Researcher: The site on TsaE, a bacterial tRNA-modification protein, combines a strand edge with hydrophobic and charged side chains. How can a minibinder satisfy backbone hydrogen bonds, cover nonpolar surface and match charges all at once?

The target is: MEYFSNSPEDTKGFAFSFSKKINCGQIIALIGDLGSGKTTFSKGFAKGLGIENTVSSPTFKLVSEYHNEFSLFHIDCYRLEDVNEFLIIGGQELLSNREAVILIEWPERIKPLWEKDWIYVYFEHDDKNSNKRKIIIKDSVK

The starting binder is: RLRKYFARIRFDFPDGRMLILIYLLVPEDGDEEALQALVQERIEEALDEIPHPEEVEVSVQILGSRPAN

Backbone model:
Amino acid sequence: MEYFSNSPEDTKGFAFSFSKKINCGQIIALIGDLGSGKTTFSKGFAKGLGIENTVSSPTFKLVSEYHNEFSLFHIDCYRLEDVNEFLIIGGQELLSNREAVILIEWPERIKPLWEKDWIYVYFEHDDKNSNKRKIIIKDSVK
Amino acid sequence: RLRKYFARIRFDFPDGRMLILIYLLVPEDGDEEALQALVQERIEEALDEIPHPEEVEVSVQILGSRPAN
Repeated sequence: MEYFSNSPEDTKGFAFSFSKKINCGQIIALIGDLGSGKTTFSKGFAKGLGIENTVSSPTFKLVSEYHNEFSLFHIDCYRLEDVNEFLIIGGQELLSNREAVILIEWPERIKPLWEKDWIYVYFEHDDKNSNKRKIIIKDSVK
Repeated sequence: RLRKYFARIRFDFPDGRMLILIYLLVPEDGDEEALQALVQERIEEALDEIPHPEEVEVSVQILGSRPAN
């Protein structure tokens, strides 16, 4: 599925609607360069799940749990050097949690742990318009 | 030279919880006070994001460390 976003507000709105289709036990991996809209998507996604907290990704935070009816784990791998650091913080246990939704920024840092049943969301800049993004969702399961 | 620490900070309140996992960069020749001060700073930053931090219990666990590059 492809979606063309014209603004940060459009990206949040799309993420909000997308989150309504997501169930516990699903892992969403966000792939794209700095400034491609991943954190903006994450904010809209969390809001669509009923999370009232503002999702943030300061460089020192690696994982945040936002608990509502269920838990959303927001994982930002940007500052991880390799998969071993992810294991130190208990990342495998996080990925095995079937009672939570997991949202991963910079999943390339943990590429050896990727699985086919994850939902992969790709963010591409529009070279002609800095506010436009192309969002590509790849879900190879169902 | 810096050392990268990984920490879990758990916030428990009567009607919920919040958990964050963070990293901290501390000089290799720094003492335990430097680590504790940085941990405390991160706790205070996280508490400022919580609307009503009454009766919050805070737990910290150092998960590991490694030299930073």

Modeller: All structures and outcomes here are computed, not measured. Initially, the binder's second strand pairs with the target's edge through Leu19, Leu21 and Tyr23. On neighbouring strands, Phe6 covers a hydrophobic patch, while Lys4 and Arg66 form salt bridges. Each step changes the parent, the best binder so far.

Researcher: How would you categorise L19I with Y23R?

Modeller: Affinity-reducing, by prediction. Binder Leu19 pairs with target Glu65, and Tyr23 lies against target Phe60, Leu62 and Arg79. The variant has no reliable pose. Arginine might repel Arg79, but neither change is tested alone.

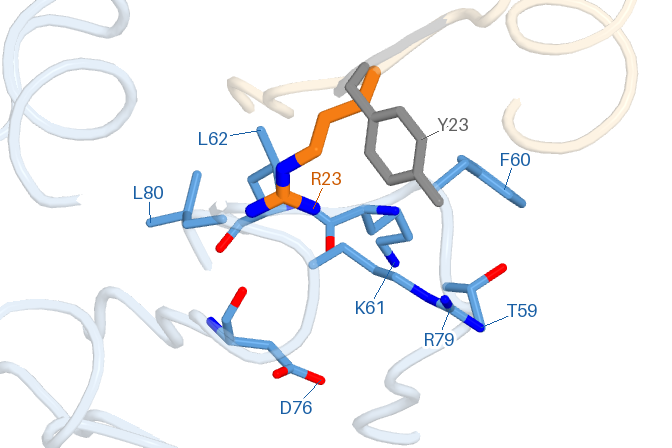
Y23R overlaid on the parent's pose near target Phe60, Leu62 and Arg79, with the old side chain gray, the new orange and target residues blue. These views use one predicted model apiece and draw its polar contacts as dashes; the description keeps to bonds found in a majority of the models.

Researcher: Any binding penalty from R17F with Y23K?

Modeller: Yes, a predicted penalty. Binder residue 17 moves from target His67 to Glu65, and residue 23 leaves target Phe60 for a salt bridge with Glu85. The binder shifts and loses backbone hydrogen bonds, which the bridge apparently cannot replace.

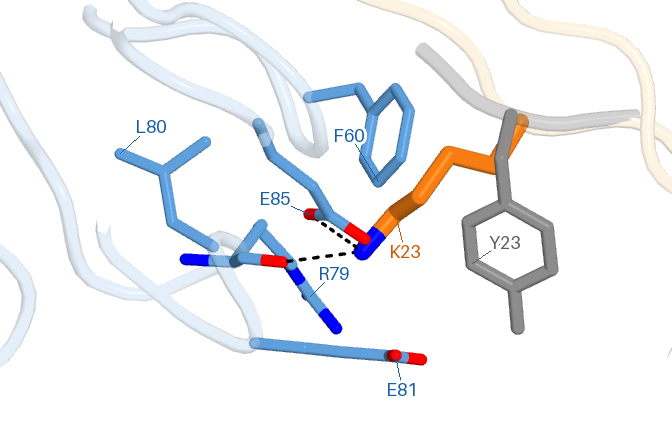
Y23K near target Arg79 and Glu85, with the parent overlaid on the new pose.

Researcher: Does the F6H, L19H variant retain less affinity than the parent?

Modeller: Yes, it is predicted to retain less. Binder His6 hydrogen-bonds to target Glu85 but loses phenylalanine's contact with Leu62 and Ile88. His19 keeps its backbone bond to target Glu65 without leucine's packing. Both changes plausibly sacrifice nonpolar contact.

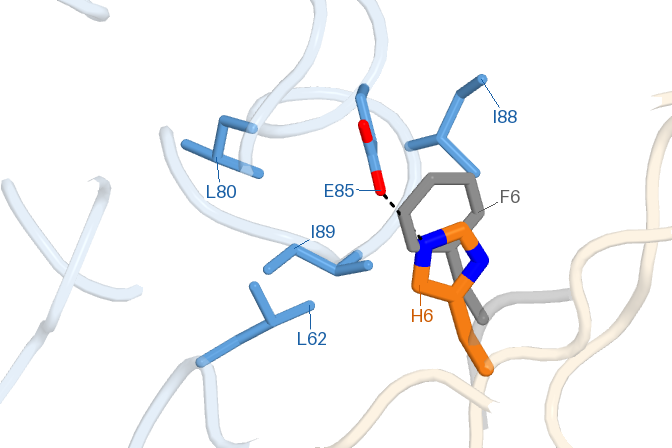
F6H beside target Leu62, Glu85, Ile88 and Ile89.

Researcher: Could R17N with L19K weaken the interaction?

Modeller: Yes, it likely does in the model. The parent's Arg17 and Leu19 rest on target His67 and Glu65. Although lysine could complement that glutamate, no dependable pose emerges to explain the result.

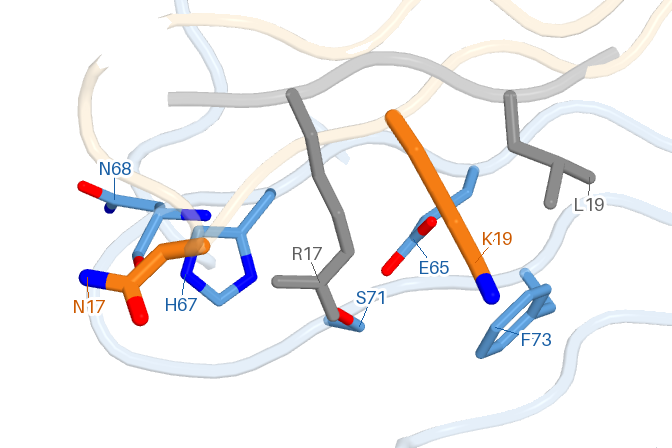
L19K and R17N overlaid on the parent's pose near target Glu65 and His67.

Researcher: Where do R17K and L63W fall?

Modeller: Strongly affinity-reducing, as computed. Binder Arg17 touches target His67, whereas Leu63 has no consistent contact. The variant's placement is uncertain; tryptophan's bulk is a possible, unproven cause.

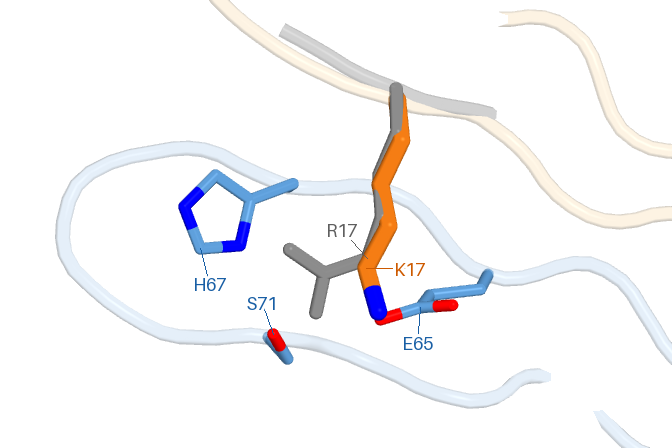
R17K near target Glu65 and His67.

Researcher: Is there a penalty for I9V?

Modeller: Yes, one is predicted. Binder Ile9, on the first strand, has no lasting target contact, yet valine leaves the docking uncertain. The missing carbon may matter within the binder's fold.

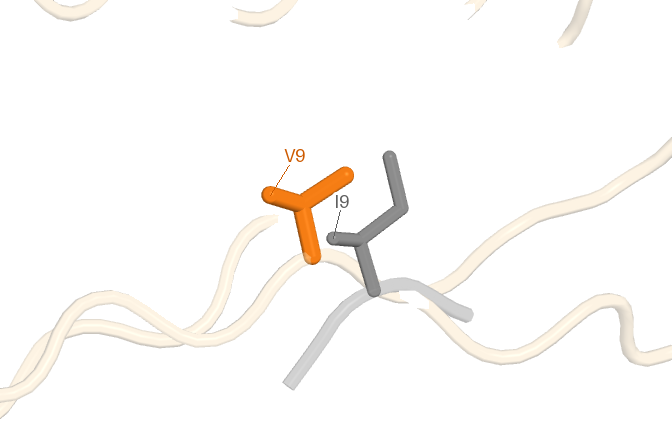
I9V, with no target residue close enough to draw.

Researcher: Do I20V and R66K leave less affinity?

Modeller: Yes, less is expected. Binder residue 20 loses its packing on target Ser64, and Ile22 and Tyr23 lose packing nearby. Lys66 bridges to target Glu81 as well as arginine's partner, Glu85, seemingly without compensating.

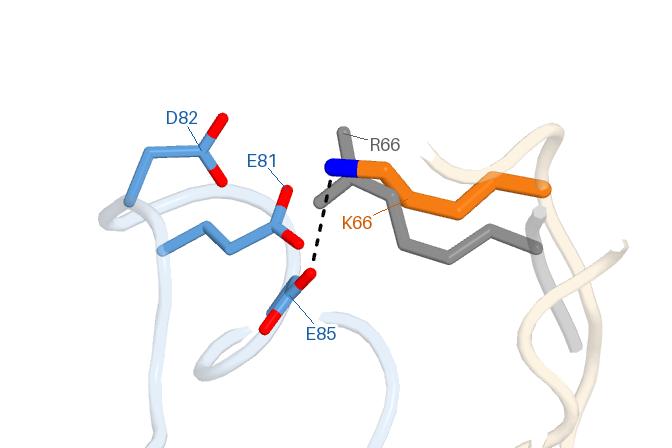
R66K near target Glu81, Asp82 and Glu85.

Researcher: Might F6R with L21K weaken binding?

Modeller: Yes, greatly, the model suggests, and no convincing pose remains. Binder Phe6 and Leu21 together cover target Leu62, Val63, Ile88 and Ile89. Burying charges against those hydrocarbon side chains is probably costly.

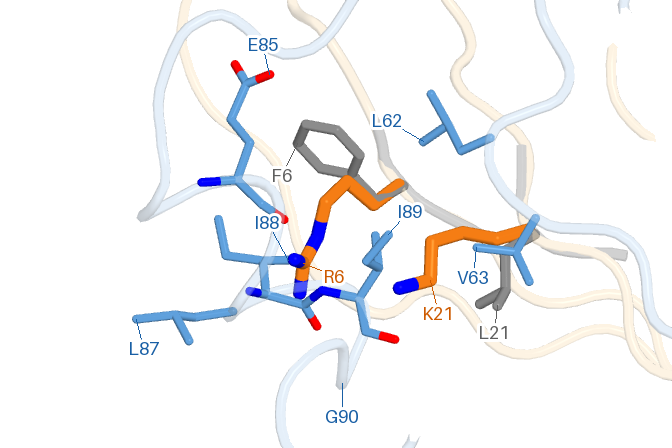
F6R and L21K overlaid on the parent's pose near target Leu62, Val63 and Ile89.

Researcher: What category fits R17H with Y23W?

Modeller: Affinity-reducing in the prediction. Both changes replace binder residues that meet the target, at His67 and around Phe60. With no trustworthy pose the cause is unclear, though keeping residue 23 aromatic does not suffice here.

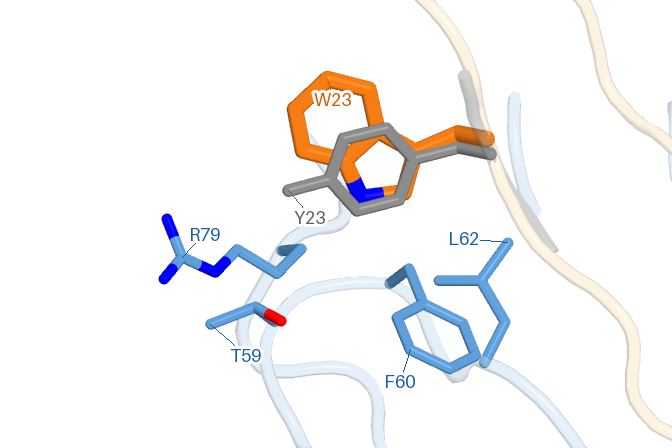
Y23W near target Phe60, Leu62 and Arg79.

Researcher: Any cost to R8K with Y23T?

Modeller: Yes, a computed cost. Binder residue 8 loses a faint contact with target Ile89. Thr23 only grazes target Phe60, without tyrosine's backbone bond or broad packing, which seems the larger loss.

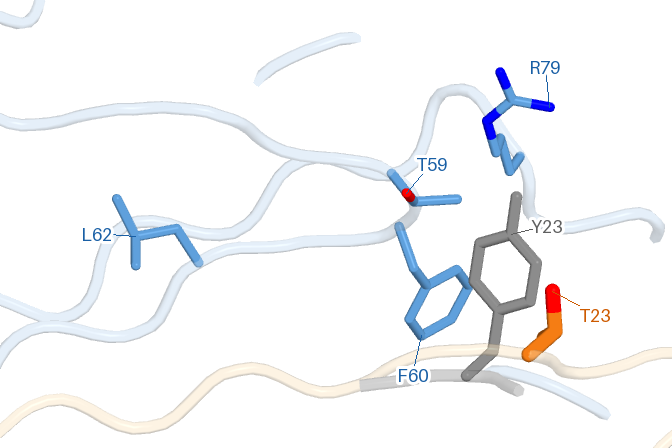
Y23T near target Phe60, Leu62 and Arg79.

Researcher: Does the R17K, Y23F variant hold less affinity?

Modeller: No, it is predicted to hold more, and becomes the parent. Binder residue 17 moves from target His67 to Asn68, and residue 23 from around Phe60 to Lys61. The strand pairing slips by one residue: binder Leu19 and Leu21 surrender their backbone bonds, while Met18 pairs with target His67. This register may fit better, but neither change alone earns the credit.

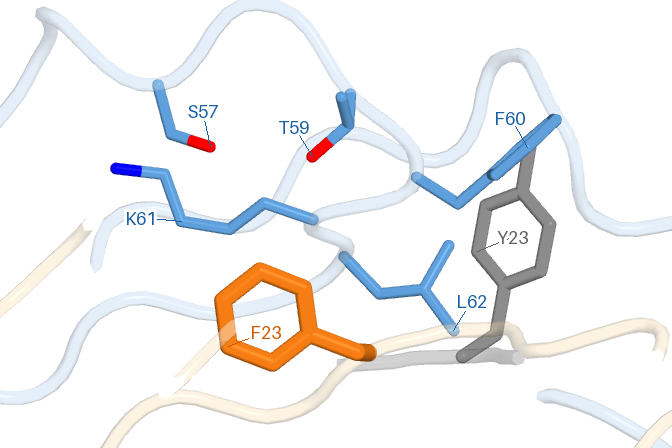
Y23F near target Phe60 and Lys61, with the earlier binder overlaid on the new pose.

Researcher: Could A46V weaken the interaction?

Modeller: Yes, weakening is expected. Ala46, in the binder's helix, has no steady contact, and valine merely brushes target Val55. Yet the pose shifts, and binder Lys17 replaces Met18 opposite target His67. The added bulk may disturb the register.

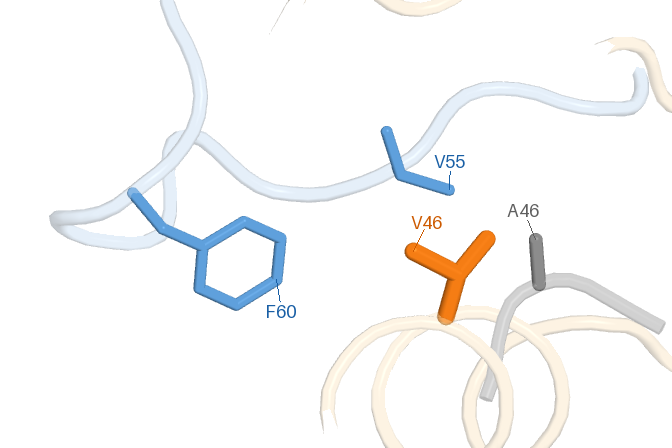
A46V near target Val55 and Phe60.

Researcher: How do you class L63A with N69L?

Modeller: Sharply affinity-reducing, by prediction. In this parent, binder Leu63 packs against target Ile89, which alanine hardly reaches. Residue 69 loses a slight contact with target Glu81, and binder Met18 unpairs as the pose moves. Leu63 may be a hydrophobic support.

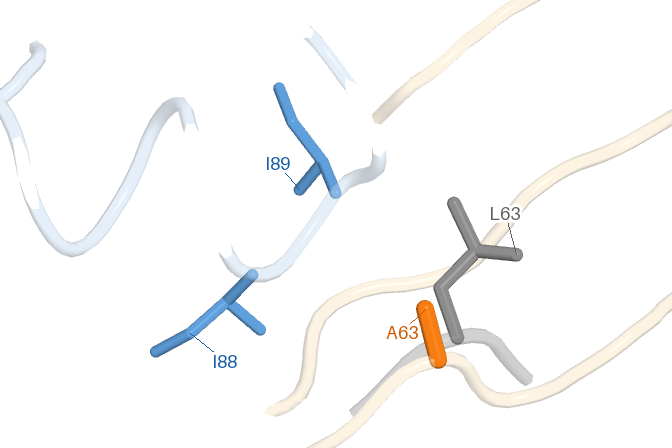
L63A near target Ile88 and Ile89.

Researcher: Does E41A carry a penalty?

Modeller: None; it is a predicted bonus, and joins the parent. Neither side chain at this binder helix position steadily touches the target, although binder Leu24 gains contact with target Arg79. Alanine may stabilise the helix; the contacts offer little explanation.

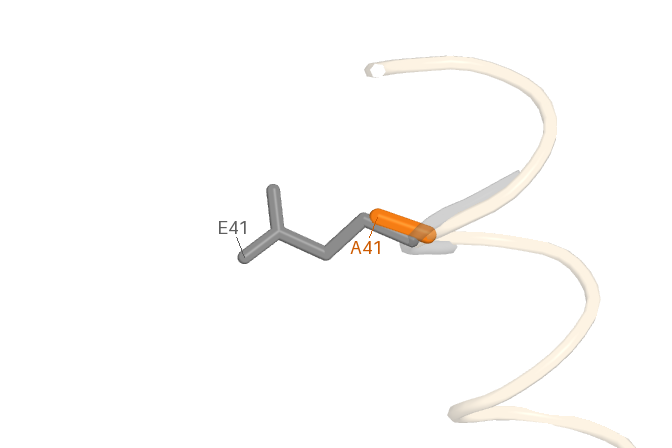
E41A, with no target residue close enough to draw.

Researcher: Is less affinity retained with K17I and L24F?

Modeller: Yes, much less in the model. Binder residue 17 leaves target Asn68. Leu24 bonds to target Phe60's backbone and contacts Leu62 and Arg79, whereas Phe24 holds nothing steadily. Binder Met18 also unpairs, so both ends of the strand appear dislodged.

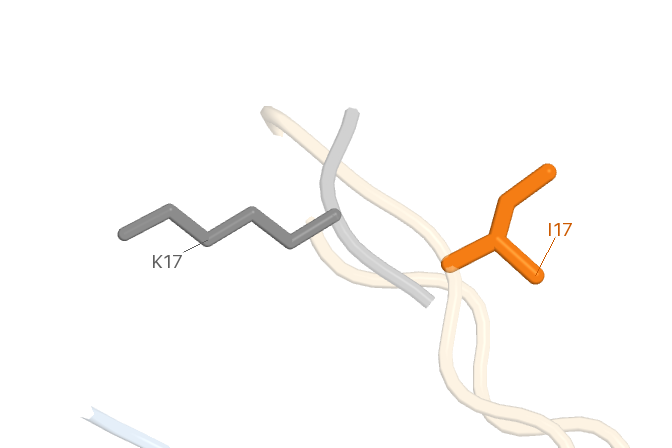
K17I, with the parent overlaid on the new pose and no target residue close enough to draw.

Researcher: Could I20V with L21Y weaken things?

Modeller: Unlikely; predicted affinity stays similar, so the parent stands. Binder residue 20 loses its backbone bond to target Glu65. Residue 21 leaves target Val55 and Ser64, pairs with Leu62 and Val63, and hydrogen-bonds to Glu65. This resembles the starting register, with gains apparently balancing losses.

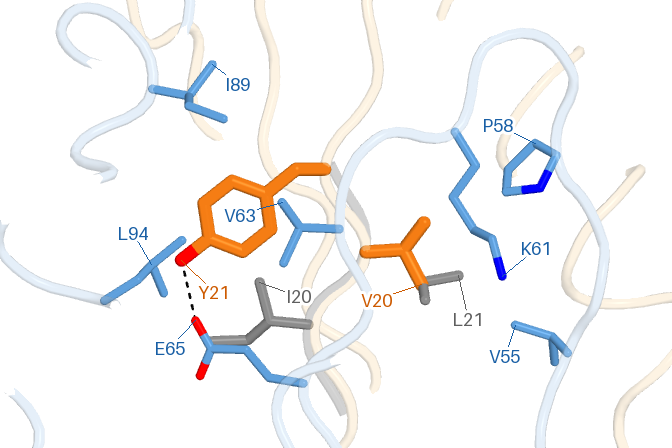
L21Y and I20V near target Lys61, Val63 and Glu65.

Researcher: And the category for L24E with P27A?

Modeller: Affinity-enhancing, as computed, and both changes are kept. Binder Glu24 preserves the backbone bond to target Phe60, packs against it, and turns leucine's contact with Arg79 into a salt bridge. Binder Leu21, Phe23 and Arg42 gain contact with target Pro58. Charge pairing plausibly helps, though Ala27, which like the proline has no steady contact, could contribute indirectly.

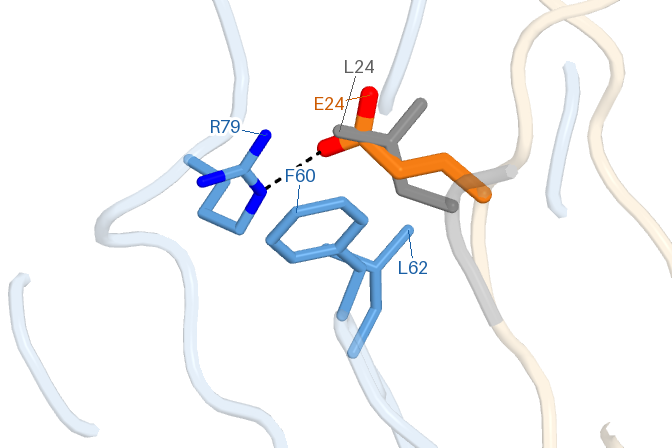
L24E near target Phe60, Leu62 and Arg79.

Researcher: Any penalty from I20T with E45Y?

Modeller: Yes, a predicted one. Binder Thr20 keeps isoleucine's contacts with target Glu65. On the binder's helix, Tyr45 reaches target Ser56 and Phe60 but loses glutamate's hydrogen bonds to Ser57 and Thr59. That loop may prefer a carboxylate, although threonine's share is unresolved.

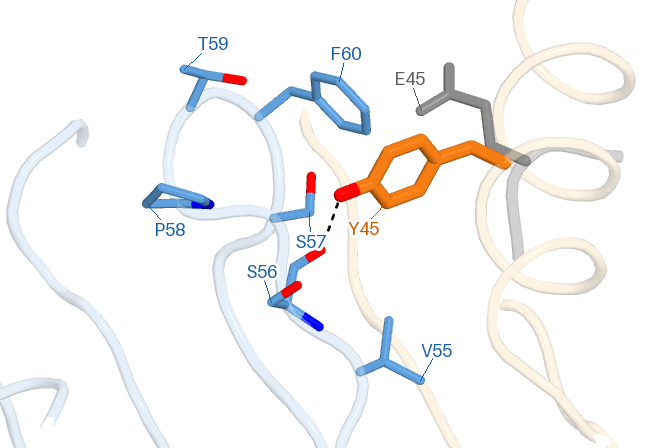
E45Y near target Ser56, Ser57, Thr59 and Phe60.

Researcher: Which design is best overall?

Modeller: The one carrying R17K, Y23F, L24E, P27A and E41A. It is predicted to bind far better than the start, with a confidently modelled interface.

Its sequence is: RLRKYFARIRFDFPDGKMLILIFELVAEDGDEEALQALVQARIEEALDEIPHPEEVEVSVQILGSRPAN

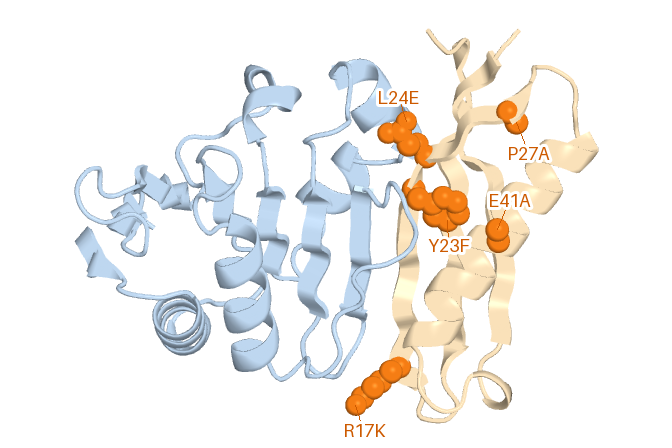
The final complex, with the target pale blue, the binder pale orange and changed side chains as orange spheres.

Researcher: What does this target want from a binder?

Modeller: The predictions favor a strand whose Met18, Ile20, Ile22 and Glu24 pair with the target backbone from His67 to Phe60. They favor nonpolar side chains at binder positions 6, 22 and 63 against the target's Ile89 patch, and at 19, 21 and 23 against its Val55 and Pro58.

Around that core, they favor positive binder residues at 4 and 66 facing target Glu81, Asp82 and Glu85, and glutamate at 24 facing target Arg79. Binder Arg42, Glu45 and Glu49 supply hydrogen bonds to the target's Ser56–Thr59 loop.

They argue against polar or charged groups on the hydrophobic patch, trimming binder Ile9 or Leu63, enlarging Ala46, and trading backbone pairing for an isolated salt bridge. Most of these preferences come from paired changes, so individual assignments remain tentative.